# Reading a nanobody interface with HypB

The target is the bacterial hydrogenase maturation factor HypB: MLAFNFVSSPGAGKTSLLVRAVSELKQSRPVAVIEGDQQTSNDAERIRATGVPAIQINTGKGCHLDAAMVDEAYRRLPPLRGGLLFIENVGNLVCPAAFDLGEACKIVVFSTTEGEDKPLKYPDMFAASALMLINKIDLAPVLDFDLAQTIEYARRVNPKIEVLTISAKTGEGFSAFYAWIRKQADRVRASALGAVQG

The starting nanobody is: QVKLEESGGGLVQAGGSLRLSCAASGRTFIIAAMGWFRQTPGKERELVAAISIRTGTTNYADSVKGRFTISRDNAKSTVYLQMNSLKPEDTAVYYCAAFTKGSGKEYWGPGTQVTVSS

Structure prediction before any mutation:
């Protein structure tokens, strides 16, 4: 089982991204979702409608998930042998950066509607993330979005961060995202055999 | 705050035309782009067309290119979607959206039903 922790500011489109990803990936492998939210279950219902196992954790006024919450939710899921666990964290770019939930890595979701310099404003989150997913790429032409500048700022904070562009609303970029997921699975398998560190 | 109101939806036969309008009110100077999205039951919203308020640059979904045209009237803070050669698969609730740049905020209208009969 391979777990990814999705982090973002509010409104970056994590839920729409996850609905598309789990709907497509469940065709070939076990997939489950753990979702943290401060309020009602609308996002959980959208994910549940995909048919994958999903558990919502209500964090109340909390601004992040923690490992104990995730571990308890994970025990309630069916077995995910060779599968994927997607953790949708609370929409906050500060609090979740400091918490390791047992995931393989953090994925920061960034929207073309945000400012290009946001990685400089929230350096801990971008430094802690293995991948920046730039969502809503379909809007980039109409927003004069500067992709190159955004990547430069992210790489200033984290020189090793990988970057992919996607659109949950059109499906653009998801093949590359799934290829990246497979690469992470291969790295984990190789690391468990003591072959790769680095 | 920005408020969006759609109009122009309805029932039309295949091959027909409709024109949707979306009027923005409130703090319209913060809007960088507007667009139309559509949703069928059980599916997520999908892009139909978007337009830059400043430049007039457009982006269209492949499924509507050549049939739909988005335009703007900045004096009225209004965007239009001219839908020609309508097909039954165009049947959906059409939502107007307005997007800011920087804050990440989005504003959505209540939606208007478009039904294309065969």
């Amino acid at each position: 089982m391979l777990a990814f922790n999705f982090v973002s500011s509010p409104g970056a489109g994590k839920t729409s991204l996850l609905v598309r990803a789990v709907s497509e990936l469940k065709q070939s492998r076990p997939v489950a979702v753990i979702e943290g939210d401060q309020q009602t279950s609308n996002d959980a219902e959208r994910i549940r409608a995909t048919g994958v196992p999903a558990i919502q954790i209500n964090t109340g006024k909390g601004c992040h998930l923690d490992a104990a919450m995730v571990d308890e939710a994970y025990r309630r899921l069916p077995p995910l042998r060779g599968g994927l666990l997607f953790i949708e964290n609370v929409g906050n770019l500060v609090c979740p950066a400091a918490f390791d939930l047992g995931e393989a890595c953090k994925i920061v979701v960034f929207s073309t509607t945000e400012g290009e310099d946001k990685p400089l404003k929230y350096p801990d989150m971008f430094a802690a993330s293995a991948l920046m997913l730039i969502n809503k790429i379909d809007l980039a032409p109409v927003l004069d979005f500067d992709l190159a500048q955004t990547i430069e700022y992210a790489r200033r904070v984290n020189p090793k961060i990988e970057v992919l562009t996607i659109s949950a609303k059109t499906g653009e970029g998801f093949s590359a995202f799934y290829a990246w997921i497979r690469k992470q699975a291969d790295r984990v398998r190789a690391s468990a055999l003591g072959a790769v560190q680095g | 705050q920005v408020k969006l109101e759609e109009s122009g939806g309805g029932l039309v036969q295949a091959g027909g035309s409709l024109r949707l309008s979306c009027a923005a009110s409130g703090r319209t100077f913060i809007i960088a782009a507007m667009g139309w999205f559509r949703q069928t039951p059980g599916k997520e919203r999908e892009l139909v067309a978007a337009i830059s308020i400043r430049t007039g640059t457009t982006n269209y979904a492949d499924s509507v290119k050549g049939r739909f045209t988005i335009s703007r009237d900045n004096a009225k803070s209004t965007v239009y979607l001219q839908m020609n050669s309508l097909k039954p698969e165009d049947t959906a609730v059409y939502y107007c959206a307005a997007f800011t740049k920087g804050s990440g905020k989005e504003y959505w209208g209540p939606g208007t039903q478009v039904t294309v009969s065969s």

Residues are numbered sequentially along each chain, without an antibody numbering scheme. All structures here are predictions, and every shift in binding is calculated from them, not measured.

The site includes a helical stretch of HypB from Asp138 to Leu143, a loop from Thr112 to Glu116, and Lys136, Lys169 and Thr170. The binder's CDR1 and CDR2 loops face the target's Val142, CDR3 runs along the Thr113 loop, and the framework meets Lys169. Each step alters the current lead, the best design so far.

## Alanine 50 to phenylalanine, threonine 58 to isoleucine

What do two greasier side chains do in CDR2? They are predicted to diminish binding sharply. The binder's Ala50 rests against the target's Val142, which Thr58 only grazes. The variant cannot be placed reliably, so crowding by the ring is only a guess. The starting design remains the current lead.

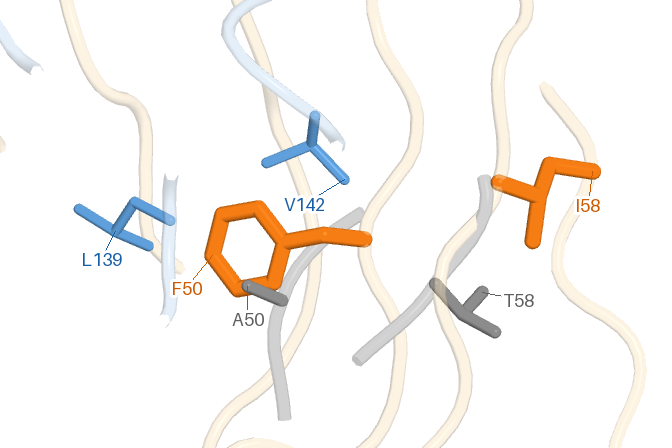
Alanine 50 to phenylalanine and threonine 58 to isoleucine near HypB's Leu139 and Val142, with old side chains gray, new ones orange and target residues blue. Each close-up shows one of several predicted models, with close polar atoms joined by dashes; some don't hold up in repeat predictions, and the text doesn't count them.

## Arginine 54 to lysine, threonine 100 to glutamine

How do these polar substitutions in CDR2 and CDR3 fare? The pair is predicted to boost binding, and becomes the current lead.

Lys54 gives up arginine's salt bridge to the target's Asp144, while Gln100, like threonine, hardly reaches HypB. The neighboring Lys101 shifts, however, trading hydrogen bonds to the target backbone at Leu143 and Asp144 for bonds at Thr112 and Glu114, and settling against Thr113. That rearrangement may explain the gain, though neither change can be credited alone.

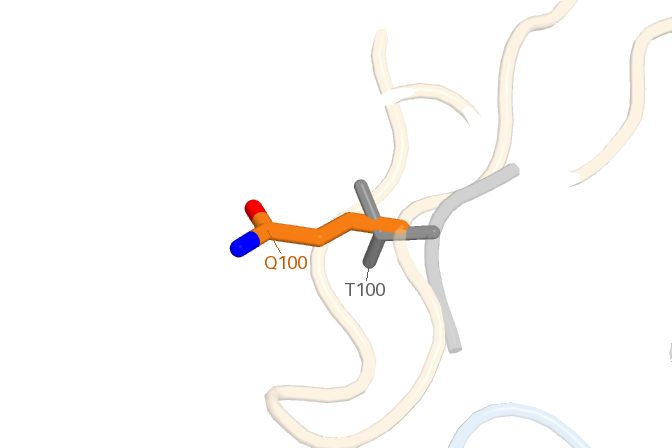
Threonine 100 to glutamine, with no target residue near enough to draw.

## Alanine 33 to aspartate, serine 52 to valine

What follows from a charge in CDR1 and a branched side chain in CDR2? The calculation strongly disfavors them. Both original residues lie against the target's Val142, and the variant has no dependable pose. A carboxylate is costly to bury beside a nonpolar group, and valine may need too much room.

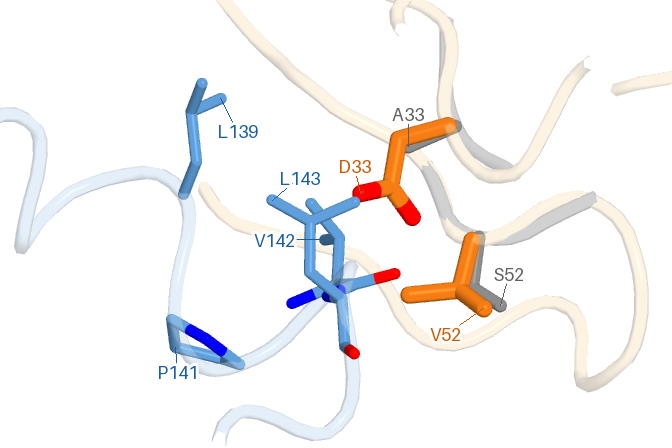
Alanine 33 to aspartate and serine 52 to valine, overlaid on the earlier pose near Leu139, Pro141, Val142 and Leu143.

## Asparagine 59 to serine, phenylalanine 99 to leucine

Can CDR2 and CDR3 each take a smaller residue? This is expected to reduce affinity greatly. Asn59 hydrogen-bonds to the backbone of the target's Asp138, and Phe99 covers Thr113 and Leu139. No reliable complex emerges, perhaps because serine falls short or leucine fills less space than a ring.

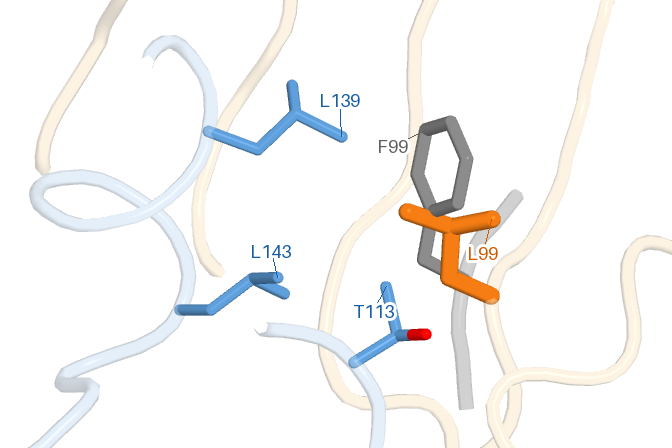
Phenylalanine 99 to leucine beside the target's Thr113, Leu139 and Leu143.

## Threonine 57 to tyrosine, glycine 102 to serine

How does added bulk in CDR2 and CDR3 play out? It is predicted to be very harmful. Tyr57 leans on the target's Pro141, which threonine only brushed, and Ser102 keeps glycine's backbone bonds to Thr113 and Gly115. Yet the binder's Phe99 and Lys101 lose their packing against Thr113, and Lys101 its bond to Thr112, suggesting that CDR3 sits less snugly.

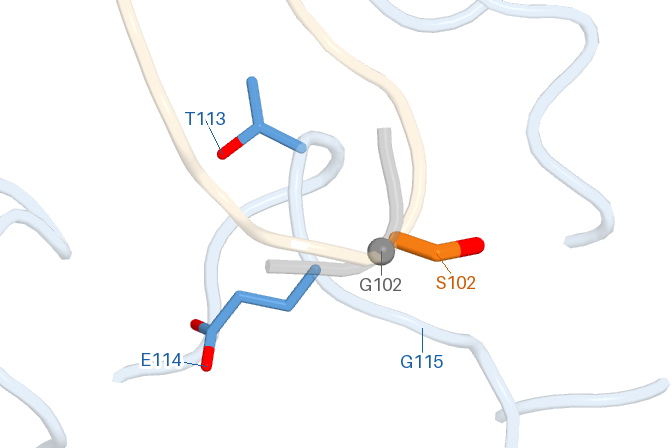
Glycine 102 to serine beside the target's Thr113, Glu114 and Gly115.

## Alanine 50 to lysine, glycine 102 to serine

And if that CDR3 serine comes with a lysine in CDR2? The pair is predicted to be highly deleterious, and its placement is uncertain. Lysine would put a long, charged chain where alanine meets the target's Val142. Serine might strain the turn that bonds to Thr113 and Gly115.

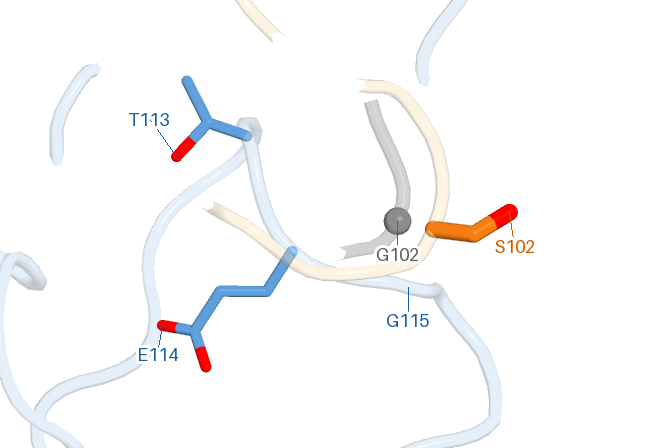
Glycine 102 to serine, shown with HypB's Thr113, Glu114 and Gly115.

## Serine 52 to asparagine, glycine 104 to aspartate

What comes of an amide in CDR2 and an acid in CDR3? Binding is predicted to diminish greatly. Asn52 stays against the target's Val142 and adds hydrogen bonds to its backbone and to Asp144. Asp104, though, loses glycine's backbone bond to Thr113. The binder's Ala33 also leaves Val142, Phe37 leaves Lys169, and Lys101 releases Thr112, so the losses seem to outweigh the new bonds.

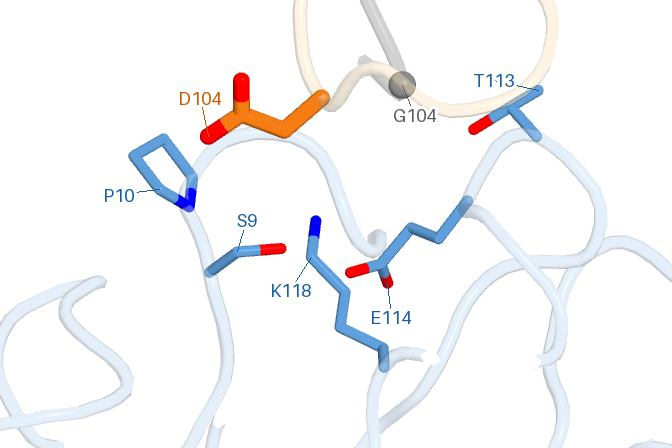
Glycine 104 to aspartate among the target's Ser9, Pro10, Thr113, Glu114 and Lys118.

## Asparagine 59 to histidine, glutamine 100 to threonine

How does a CDR2 histidine fare with the original threonine back in CDR3? The combination is strongly disfavored by the calculation. His59 touches the target's Pro141 but lacks asparagine's bond to Asp138. Thr100 remains peripheral, while Lys101 swings back from Thr112 and Thr113 toward Leu143 and Asp144. The framework's Phe37 loses Lys169 too.

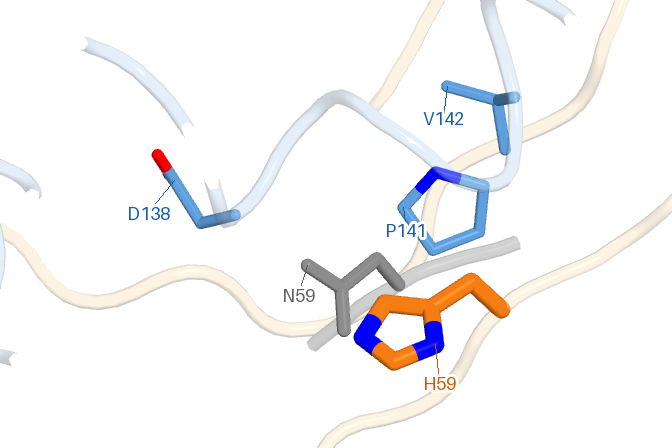
Asparagine 59 to histidine near the target's Asp138, Pro141 and Val142.

## Serine 52 to asparagine, asparagine 59 to histidine

What if both CDR2 changes come together? A large reduction in affinity is expected. Asn52 again bonds to the target's Val142 and Asp144, but His59 merely skims the surface, and Phe37 and Lys101 lose their packing. Both histidine variants lack the Asp138 bond, which suggests that asparagine's amide helps position the binder.

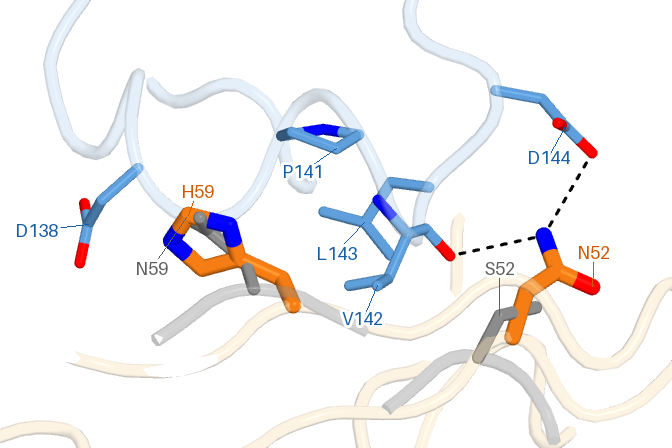
Serine 52 to asparagine and asparagine 59 to histidine along HypB's Asp138 and Pro141 to Asp144.

## Phenylalanine 99 to serine, lysine 101 to glutamine

How does CDR3 manage without this ring and this charge? The change is predicted to be severely harmful. Phe99 had covered the target's Thr113 and Leu139, and Lys101 had formed a salt bridge with Glu116. The modelled binder now moves elsewhere, with Ser99 at Leu193 and Gln101 at Met1 and Tyr74. These contacts probably reflect the loss of the original anchors.

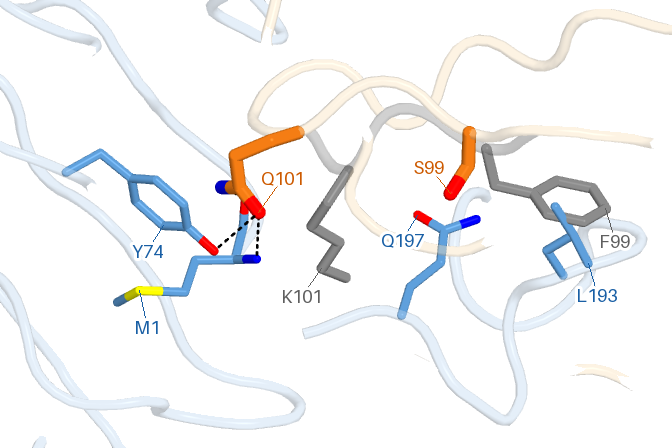
Lysine 101 to glutamine and phenylalanine 99 to serine near Met1, Tyr74, Leu193 and Gln197, with the old binder overlaid on the new pose.

## Threonine 57 to phenylalanine, serine 103 to tyrosine

What does an aromatic ring in each of CDR2 and CDR3 bring? The calculation disfavors the pair. Phe57 gains contact with the target's Pro141, while Tyr103, like serine, scarcely meets Thr113. Lys101 drifts from Thr112, Thr113 and Glu114 toward Leu143, which may cost more than the new packing returns.

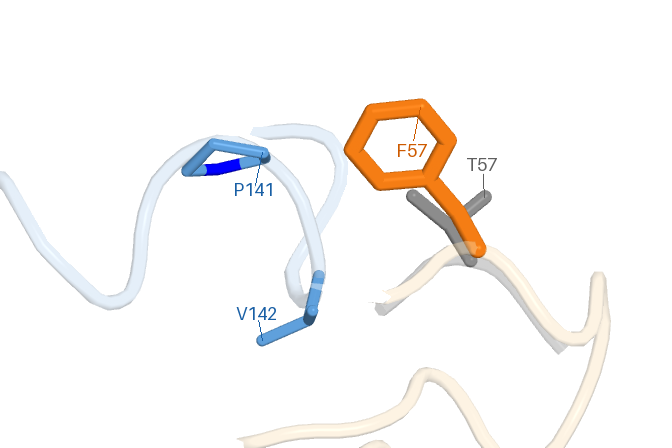
Threonine 57 to phenylalanine beside the target's Pro141 and Val142.

## Serine 52 to asparagine, serine 103 to aspartate

How does the CDR2 asparagine do with an acid at this CDR3 position? The pair is expected to reduce affinity. Asn52 makes its bonds to the target's Val142 and Asp144, and Asp103 stays at the fringe near Thr113 and Lys118. Nothing is lost elsewhere, so the contacts do not explain the decline.

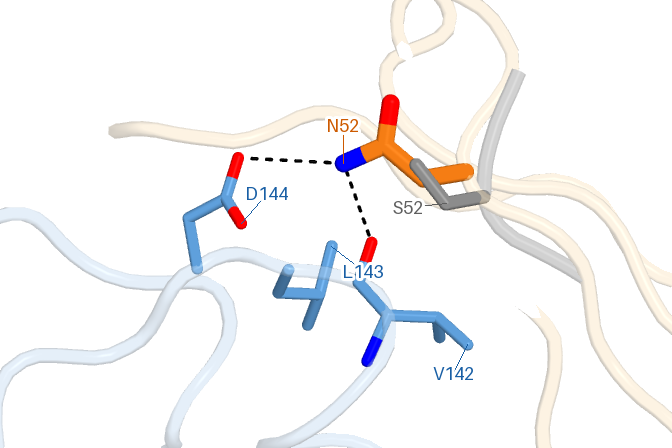
Serine 52 to asparagine near the target's Val142, Leu143 and Asp144.

## Isoleucine 51 to threonine, lysine 101 to threonine

What about threonines in CDR2 and CDR3? They are predicted to diminish binding drastically, and no trustworthy pose results. Ile51 has little contact with HypB, though it may support its own loop. Threonine at 101 has neither lysine's charge for the target's Glu116 nor its reach toward the backbone of Thr112 and Glu114.

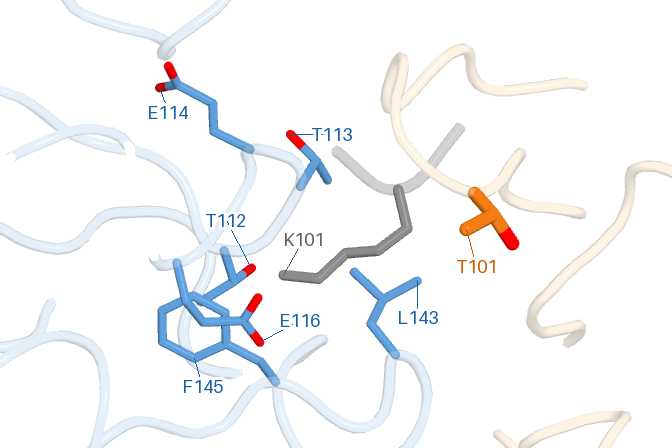
Lysine 101 to threonine amid HypB's Thr112, Thr113, Glu114, Glu116, Leu143 and Phe145.

## Serine 52 to asparagine, threonine 57 to arginine

Where does a longer amide plus a positive charge leave CDR2? The pair is predicted to be deleterious. Asn52 bonds as before, and Arg57 adds a salt bridge to the target's Asp144. Contacts alone cannot account for this, but polar groups must shed water to pair up, and may gain little by doing so.

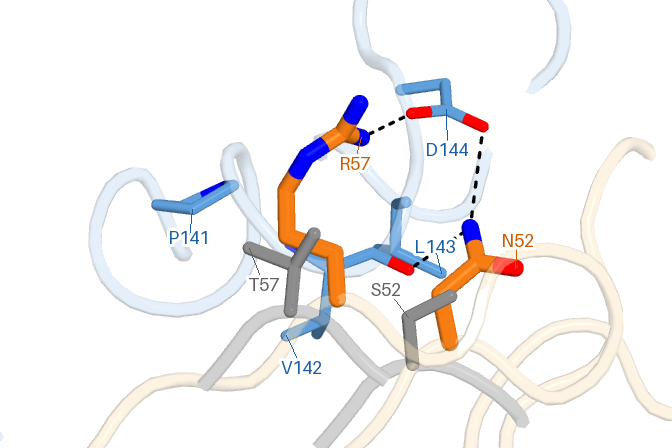
Serine 52 to asparagine and threonine 57 to arginine beside the target's Pro141 to Asp144.

## Isoleucine 51 to tyrosine, glycine 104 to proline

What happens with an aromatic in CDR2 and a rigid residue in CDR3? The calculation heavily disfavors them. Tyr51 remains marginal. Pro104 nestles against the target's Pro10, Gly11 and Glu114, but glycine's bond to Thr113 disappears, perhaps because proline restricts the backbone and has no amide hydrogen. Lys101 also turns toward Leu143 and Asp144, and a new bond from Ser52 to Val142 does not appear to compensate.

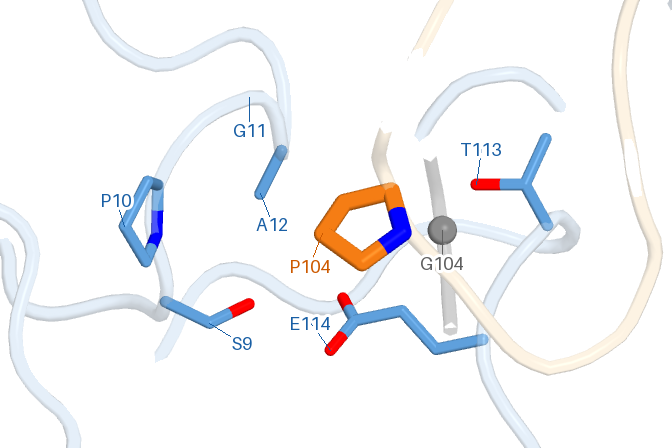
Glycine 104 to proline near HypB's Ser9 to Ala12, Thr113 and Glu114.

## Alanine 50 to valine, serine 52 to glycine

What if one CDR2 residue grows while another shrinks? This is expected to enhance affinity, and the variant becomes the current lead.

Val50 keeps alanine's contact with the target's Val142 and also reaches Leu139, while Gly52 largely withdraws from Val142. A compact nonpolar group suits these greasy neighbors, and glycine may make room for it. Their separate contributions are unknown.

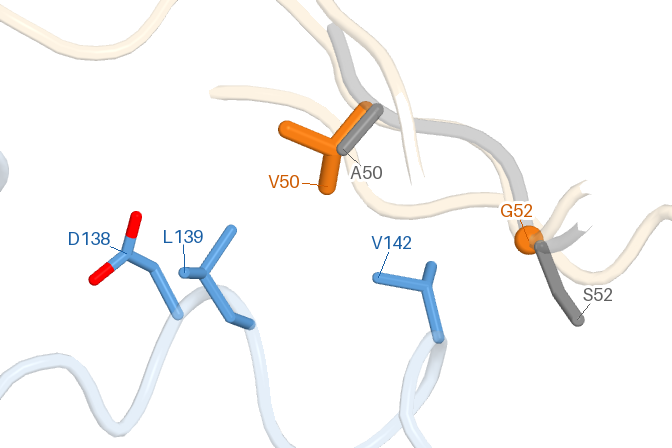
Alanine 50 to valine and serine 52 to glycine beside the target's Asp138, Leu139 and Val142.

## Glycine 52 to valine, glycine 104 to serine

How do side chains fare at these CDR2 and CDR3 glycines? They are predicted to be very harmful, leaving the pose unresolved. Valine may crowd the target's Val142, and serine may distort the backbone that bonds to Thr113. Neither change is kept.

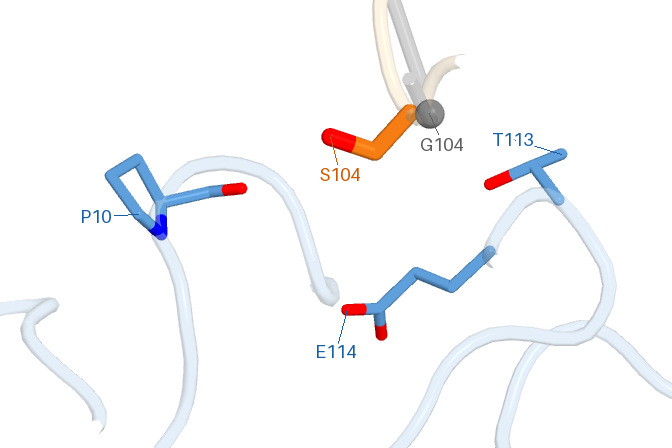
Glycine 104 to serine, overlaid on the earlier pose near the target's Pro10, Thr113 and Glu114.

## What HypB wants from a binder

The best design carries Val50, Gly52, Lys54 and Gln100, has a confidently modelled interface, and is predicted to bind better than the start: QVKLEESGGGLVQAGGSLRLSCAASGRTFIIAAMGWFRQTPGKERELVAVIGIKTGTTNYADSVKGRFTISRDNAKSTVYLQMNSLKPEDTAVYYCAAFQKGSGKEYWGPGTQVTVSS

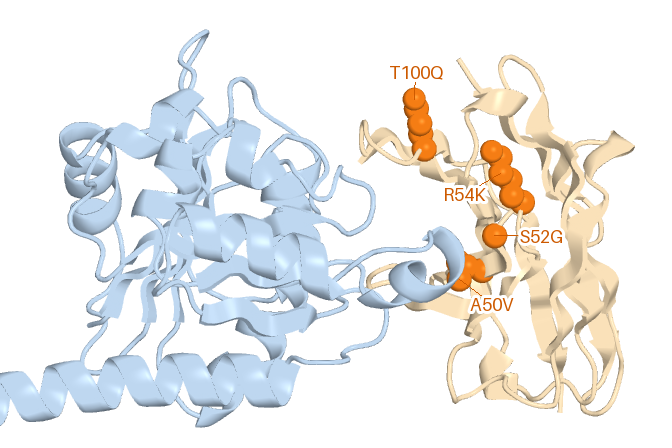
The final complex, with HypB pale blue, the binder pale orange and side chains that differ from the start as orange spheres.

The predictions favor compact nonpolar cover for the target's Leu139 and Val142, supplied by the binder's Ala33 and Val50, with little bulk at 52. Asn59 offers an amide to the backbone of Asp138. In CDR3, they favor an aromatic Phe99 against Thr113 and Leu139, a long, positive Lys101 reaching Glu116 and the nearby backbone, and glycines at 102 and 104 bonding to Thr113.

Other contacts persist but are never varied. The binder's Glu106 and Glu44 pair with the target's Lys136 and Arg46, while Phe37, Arg45 and Trp108 surround Lys169.

The calculations disfavor variants with large or charged residues at 50, aspartate at 33, valine or asparagine at 52, or replacements at 59, 99, 101, 102 and 104. Extra bonds to Asp144 and rings against Pro141 bring no predicted gain in the combinations tried. Because changes always come in pairs, these are patterns across variants and remain uncertain for any single residue.